Researcher: The target is a bacterial HIT domain-containing protein: MSDCIFCRIVSGALQAHLVYESPSAVAFLDRFPAAPGHTLVVPRIHAETLNDLPDDAIGDFFREVKVVTRKVTGALHPVAFNIGWNHGADAGQRVFHLHVHVLPRYSPGGRGVQAMGSGGDLGELSEIAAAIRSA

The starting binder is a nanobody: QWQLVESGGGLVQAGGSLRLSCTASGFTFRDYFMGWYRQTAGNEREWVAWIDILGSTKYADSVKGRFTISRDNAKNTVYLQMNSLKPEDTAVYYCAASDGYTDWGGEKEYWGQGTPVTVSS

The predicted pose of the binder on its target:
Amino acid sequence: MSDCIFCRIVSGALQAHLVYESPSAVAFLDRFPAAPGHTLVVPRIHAETLNDLPDDAIGDFFREVKVVTRKVTGALHPVAFNIGWNHGADAGQRVFHLHVHVLPRYSPGGRGVQAMGSGGDLGELSEIAAAIRSA
Amino acid sequence: QWQLVESGGGLVQAGGSLRLSCTASGFTFRDYFMGWYRQTAGNEREWVAWIDILGSTKYADSVKGRFTISRDNAKNTVYLQMNSLKPEDTAVYYCAASDGYTDWGGEKEYWGQGTPVTVSS
């Protein structure tokens, strides 16, 4: 038996409110949604983070994220979405099976995740960019 | 009313061990992810370890191999066994509980008041 909660949802061993399945992905509602239709899209492959999803599986997986977004639009008619995920425990990842949030928004003028602001020393952009290019 | 009560902190010499406990009440403990965080003066709270509802664990790199998180659902208690303690482990340790798989939604999040740990060289 897998020790992963989302692997158990993918296999049917743990109940969830499934909204979509394909050979590459399973989508189900967040247990405590932030808005109606707040959905998690997970690959059937157990990959803890994006870095663990094999390169040749990335395209098929994100095609399914697009499918789910269209299904939520057709069912619930949101005005926008936040689509993204937390990468790593220090960014808030709790279940280490990649899951992409499809979070519908129903109010105009909302703020994105970037509105959380920045603080502290951001460093010199040219130096940081060069460091990233050479990594 | 929910409660998280930490215990087991104190003063210990480097290389020593401590076992922290956190006893929960007022919610269905077995349905909650449990975790430990720590904070030094002037710094943000740092994640240490957590354990999900199936008993699966994850650790910060700084404590891997030295700390072990565990849970006893019959006692509504989560533990942090801290071995091979170093002076840099000195902090106030906080117990945390959450019922959500993610932190994007309306999940509940509970925090204890903290238990201080001092590791002397």
């Amino acid at each position: 038996m897998s020790d992963c909660i989302f692997c158990r949802i993918v296999s049917g061993a743990l109940q969830a409110h499934l909204v979509y399945e394909s050979p590459s992905a399973v989508a189900f509602l967040d247990r405590f949604p932030a808005a109606p239709g707040h959905t998690l899209v997970v690959p059937r492959i157990h990959a803890e983070t994006l870095n663990d999803l094999p390169d040749d599986a990335i395209g098929d997986f994100f095609r399914e994220v697009k499918v789910v977004t269209r299904k939520v639009t057709g069912a619930l008619h949101p005005v926008a979405f936040n689509i993204g995920w937390n990468h790593g425990a220090d960014a808030g990842q709790r279940v280490f099976h990649l899951h992409v949030h499809v979070l519908p928004r129903y109010s105009p003028g909302g703020r994105g995740v970037q509105a959380m602001g920045s603080g502290g020393d951001l460093g010199e952009l040219s130096e940081i960019a060069a460091a990233i290019r050479s990594a | 009313q929910w409660q998280l009560v930490e215990s087991g902190g104190g003063l210990v010499q480097a290389g020593g061990s401590l076992r922290l406990s956190c006893t929960a009440s007022g919610f269905t403990f077995r349905d909650y992810f449990m975790g430990w965080y720590r904070q030094t003066a002037g710094n943000e709270r740092e994640w240490v370890a957590w354990i999900d509802i199936l008993g699966s664990t994850k650790y910060a790199d700084s404590v891997k191999g030295r700390f072990t998180i565990s849970r006893d659902n019959a006692k509504n208690t989560v533990y942090l066994q801290m071995n091979s303690l170093k002076p840099e482990d000195t902090a106030v340790y906080y117990c945390a509980a959450s019922d959500g798989y993610t932190d994007w939604g309306g999940e509940k999040e509970y925090w204890g008041q903290g238990t201080p740990v001092t590791v002397s060289s």

How does it sit, numbering each chain sequentially rather than by an antibody scheme?

Modeller: Every structure and outcome here is a computed prediction, with no laboratory measurement behind it. The binder's CDR3 reaches the target's N86, H101 and L103, while its CDR1 and CDR2 meet the target's I5. All three loops touch the target's R94.

Researcher: The binder's S98, in CDR3, hydrogen-bonds to the target's R94. True or false: S to Q at position 98 strengthens binding.

Modeller: False; predicted binding gets weaker. Glutamine keeps that bond and leans against R94, but the binder's D99 and G106 lose backbone hydrogen bonds to the target's R31 and F32. Despite new contacts elsewhere, the longer side chain may unsettle the loop. Serine stays.

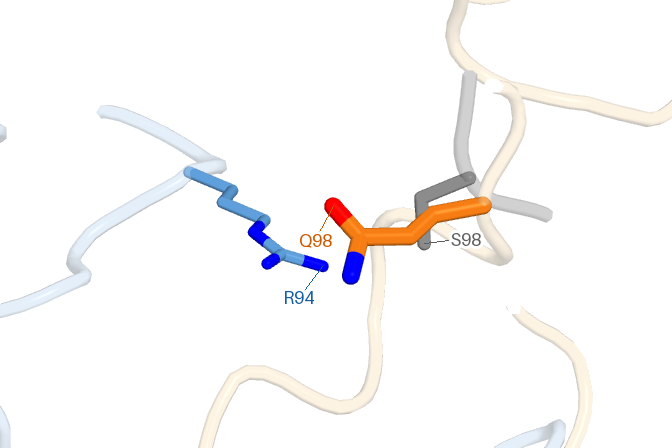
S to Q at position 98 beside the target's R94, with the old side chain gray, the new orange and the target blue. Each close-up shows one of several predicted models, with close polar atoms joined by dashes; some don't hold up in repeat predictions, and the text doesn't count them.

Researcher: In CDR3, T102 hydrogen-bonds to the target's D30, touches L40 and H101, and has a backbone bond with R94. Would T to D at position 102 strengthen the grip?

Modeller: No, predicted binding stays roughly where it was. Aspartate keeps the backbone bond and hydrogen-bonds to the target's N86, H99 and H101, while the binder's D103 loses its bond to N86. Gains and losses may cancel, and the mutation is not kept.

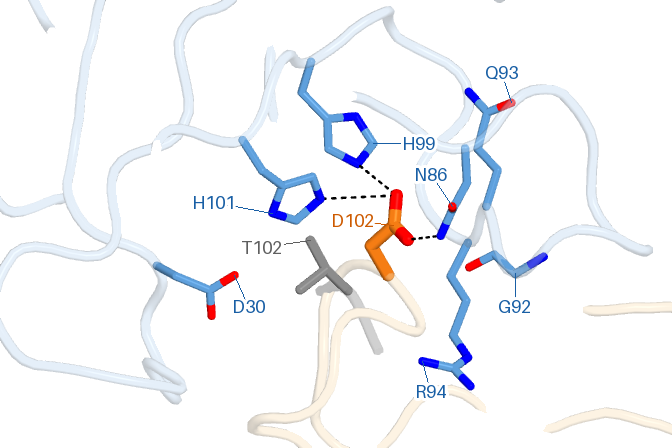
T to D at position 102 among the target's D30, N86, H99 and H101.

Researcher: Its CDR3 neighbor D103 hydrogen-bonds to the target's N86 and touches G92. Evaluate the effect of D to I at position 103 on affinity.

Modeller: Predicted affinity decreases, so aspartate stays. The mutant cannot be placed reliably, though isoleucine's inability to form a side-chain hydrogen bond is a plausible cause.

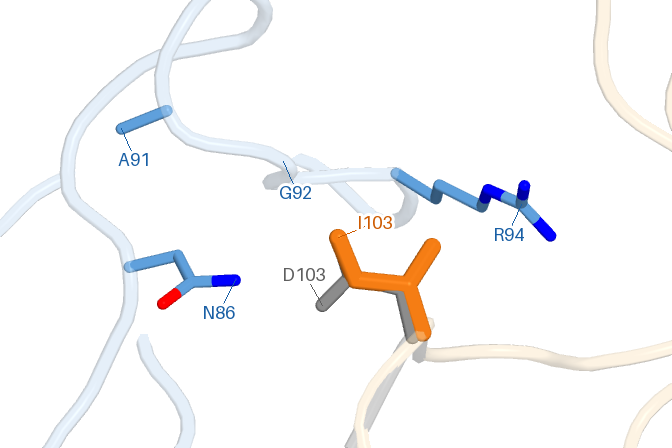
D to I at position 103 near the target's N86 and G92.

Researcher: E107, in CDR3, rests against the target's F32 and forms a salt bridge with R94. True or false: E to G at position 107 strengthens binding.

Modeller: True, predicted binding improves, and this becomes the working design. Glycine gives up the salt bridge and only grazes F32, while the binder's L54 gains contact with the target's D3 and C4. Shedding the side chain may let the loop settle more comfortably.

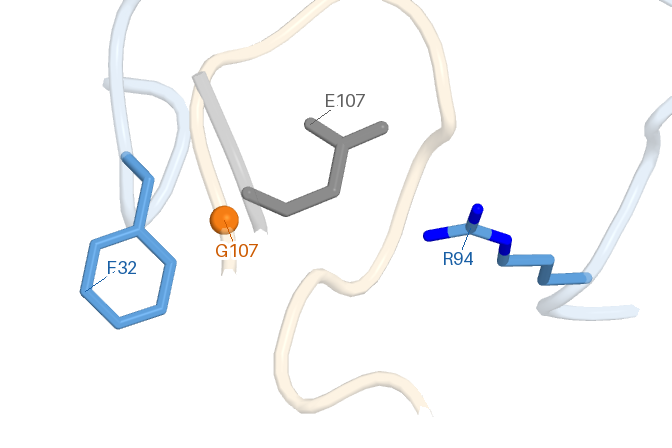
E to G at position 107 beside the target's F32 and R94.

Researcher: The binder's D103 still hydrogen-bonds to the target's N86. Would D to L at position 103 strengthen the grip?

Modeller: No, it greatly weakens the predicted grip. Leucine lies against the target's G92 and R94 without bonding to N86, and the binder's T102 loses its backbone bond with R94. As with isoleucine, a nonpolar group seems a poor substitute, so aspartate stays.

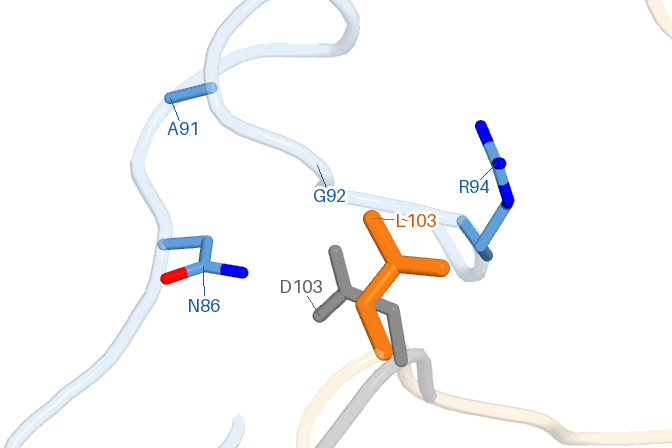
D to L at position 103 near the target's N86, G92 and R94.

Researcher: The binder's new G107 just brushes the target's F32. Evaluate the effect of G to L at position 107.

Modeller: Predicted affinity drops sharply, and glycine stays. No dependable pose emerges to explain it, but glycine outranking both glutamate and leucine suggests a need for little bulk or a flexible backbone.

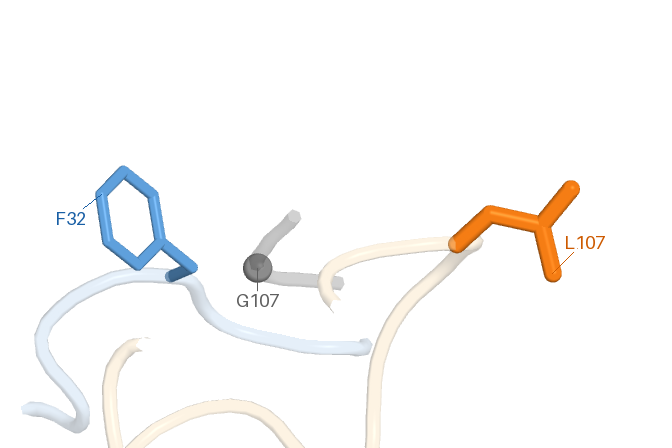
G to L at position 107 near the target's F32, with the mutant laid onto the earlier pose.

Researcher: W50, in CDR2, lies against the target's R94. True or false: W to Q at position 50 strengthens binding.

Modeller: True, modelled binding improves, and the working design takes Q50. Glutamine still touches R94 and adds a hydrogen bond to its backbone, which probably serves better than the large ring's contact alone.

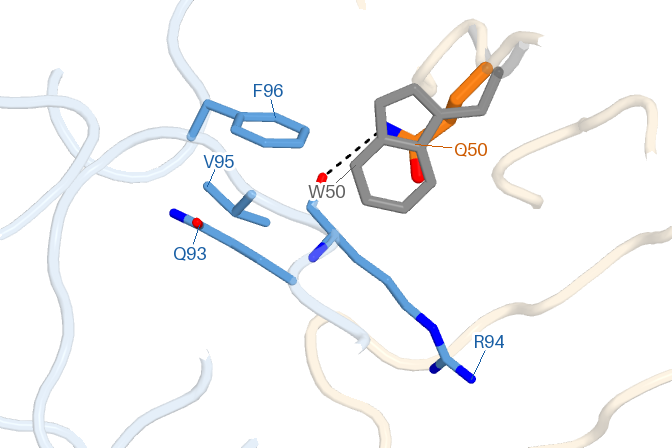
W to Q at position 50 beside the target's Q93, R94, V95 and F96.

Researcher: G105, in CDR3, skims the target's D30, F32, P33, A34 and H38. Would G to A at position 105 strengthen the grip?

Modeller: No, the predicted grip is far weaker, so glycine stays. Alanine rests against the target's A34. Such a cost for a methyl group suggests tight space or a backbone shape that favors glycine.

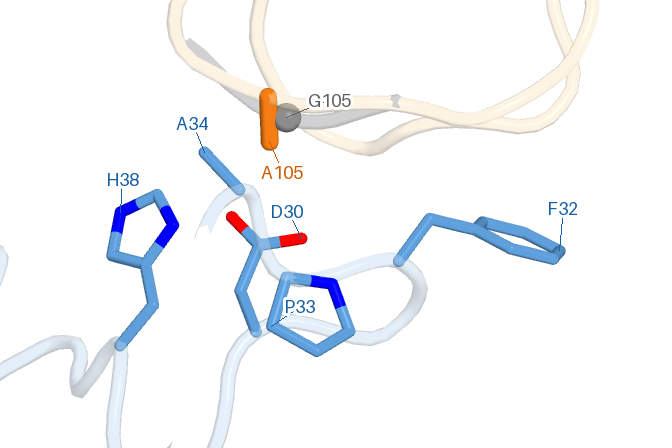
G to A at position 105 among the target's D30, F32, P33, A34 and H38.

Researcher: At that same lightly touching glycine, evaluate the effect of G to L at position 105.

Modeller: Computed affinity falls steeply, and glycine stays. Leucine meets different target residues, N82 and L103. Some contacts form elsewhere, but the binder's S98 and G100 lose hydrogen bonds to the target's R94, and its D99 to the target's R31. The loop apparently rearranges to accommodate a side chain.

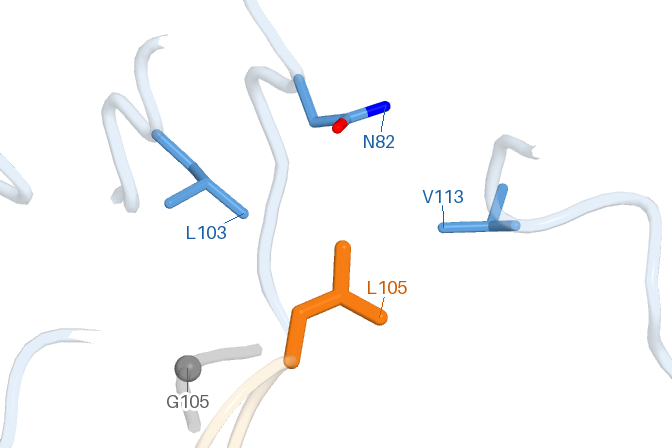
G to L at position 105 near the target's N82, L103 and V113, with the old binder laid onto the new pose.

Researcher: With Q50 in place, the binder's D103 bonds to the target's N86 and touches G92. True or false: D to L at position 103 now strengthens binding.

Modeller: False; predicted binding is again much weaker. Leucine touches the target's G92 and R94, but the N86 bond goes, as does the backbone bond between the binder's T102 and R94. Aspartate stays, and its polar contact probably helps anchor the loop.

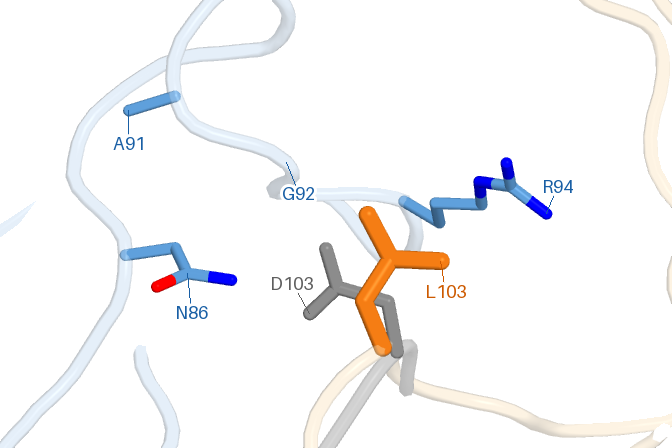
D to L at position 103 beside the target's N86, A91, G92 and R94.

Researcher: The binder's T102 still bonds to the target's D30 and R94 and touches L40 and H101. Would T to D at position 102 strengthen this working design's grip?

Modeller: Yes, it strengthens predicted binding and is carried forward. Aspartate keeps the R94 backbone bond and hydrogen-bonds to the target's H99 and H101, suitable partners for a carboxylate. The binder's Y101 trades the target's I5 for L40 and gains a backbone bond with R94. This time, with G107 and Q50 present, the binder's D103 retains its bond to the target's N86, which may explain the different outcome.

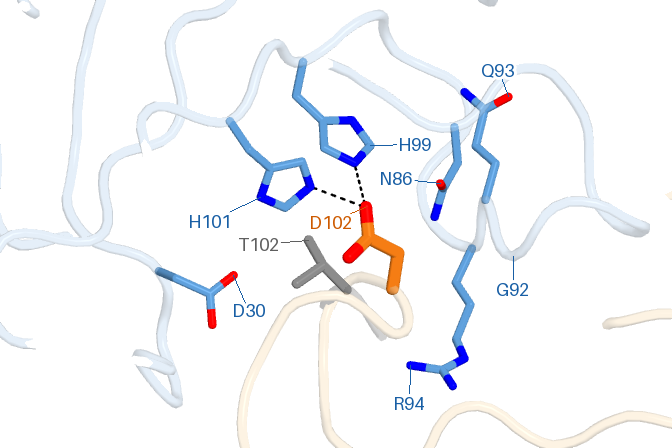
T to D at position 102 among the target's N86, R94, H99 and H101.

Researcher: L54, in CDR2, sits against the target's helical residues I5 and R8. Evaluate the effect of L to Y at position 54.

Modeller: Expected affinity decreases, so leucine stays. Tyrosine keeps those contacts and also reaches the target's L14. The contacts don't explain the loss, though the ring may fit this surface less well.

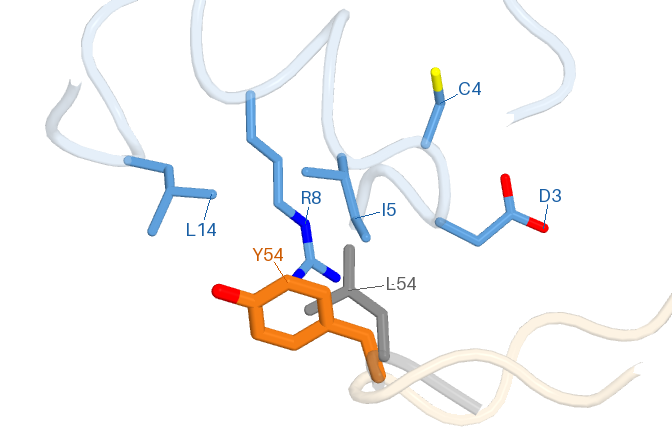
L to Y at position 54 near the target's I5, R8 and L14.

Researcher: The binder's Y32, in CDR1, has no consistent contact with the target. True or false: Y to F at position 32 strengthens binding.

Modeller: False; predicted binding is essentially unchanged. Phenylalanine makes no lasting contact either, so the hydroxyl probably matters little to the interface. Tyrosine stays.

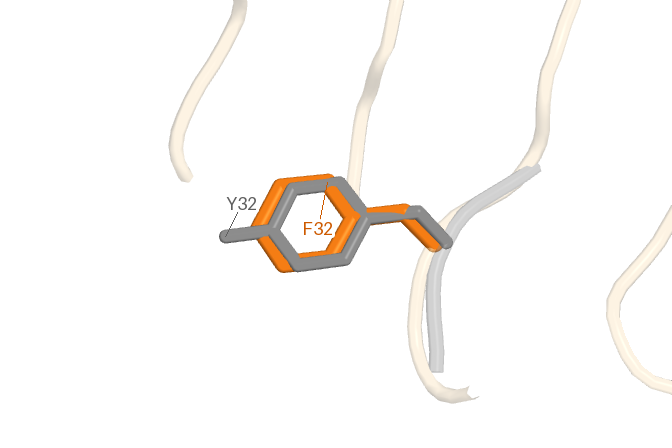
Y to F at position 32, with no target residue close enough to draw.

Researcher: G106, in CDR3, bonds backbone to backbone with the target's F32. Would G to D at position 106 strengthen the grip?

Modeller: No, the modelled grip stays about the same. Aspartate preserves that bond, presumably because it needs only main-chain atoms. The working design keeps glycine.

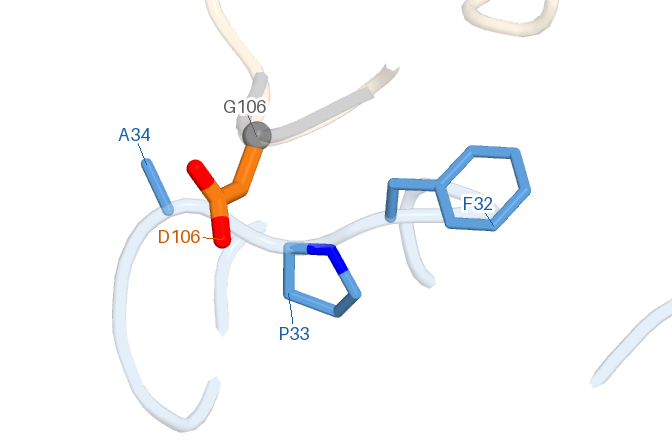
G to D at position 106 beside the target's F32, P33 and A34.

Researcher: Returning to the binder's L54, against the target's I5 and R8, evaluate the effect of L to V at position 54.

Modeller: Predicted affinity decreases, and leucine stays. Valine touches the same residues, so contacts alone give no reason. With both a larger and a smaller replacement faring worse, leucine's shape may be the closer fit.

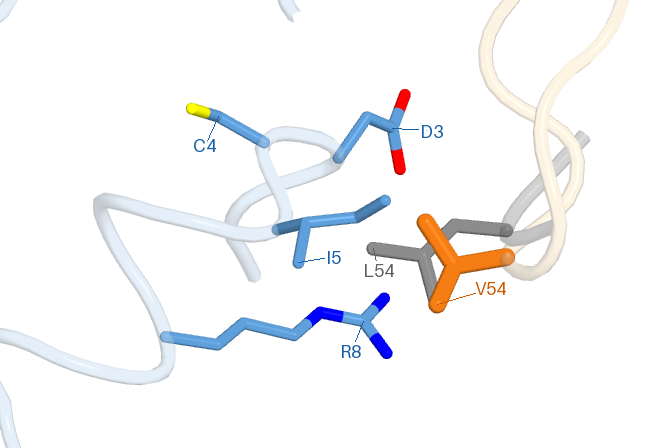
L to V at position 54 near the target's I5 and R8.

Researcher: Which design ranks best overall?

Modeller: The one combining W to Q at position 50, T to D at position 102 and E to G at position 107. It is predicted to bind far better than the start, with a confidently modelled interface.

Its sequence is: QWQLVESGGGLVQAGGSLRLSCTASGFTFRDYFMGWYRQTAGNEREWVAQIDILGSTKYADSVKGRFTISRDNAKNTVYLQMNSLKPEDTAVYYCAASDGYDDWGGGKEYWGQGTPVTVSS

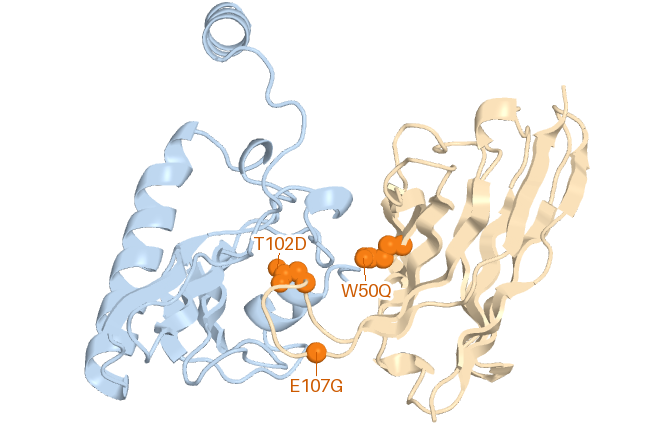
The final complex, with the target pale blue, the binder pale orange and the side chains that differ from the start as orange spheres.

Researcher: What does this target want from a binder?

Modeller: The predictions favor a CDR3 with polar anchors: D102 for the target's H99 and H101, provided D103 keeps hold of the target's N86. They also favor polar partners around the target's R94, here the binder's Q50, S98 and E109, and leucine at binder position 54 against the target's I5 and R8. The binder's aromatic F33, Y101 and W104 supply packing, and its K58 forms a salt bridge with the target's E48, though no mutant tests these.

In the binder, the predictions favor glycine at 105 and 107, tolerate the mutations tried at 32 and 106, and argue against hydrophobic side chains at 103, glutamine at 98, and tyrosine or valine at 54. Preserving CDR3's shape and hydrogen bonds appears to matter more than simply adding contacts.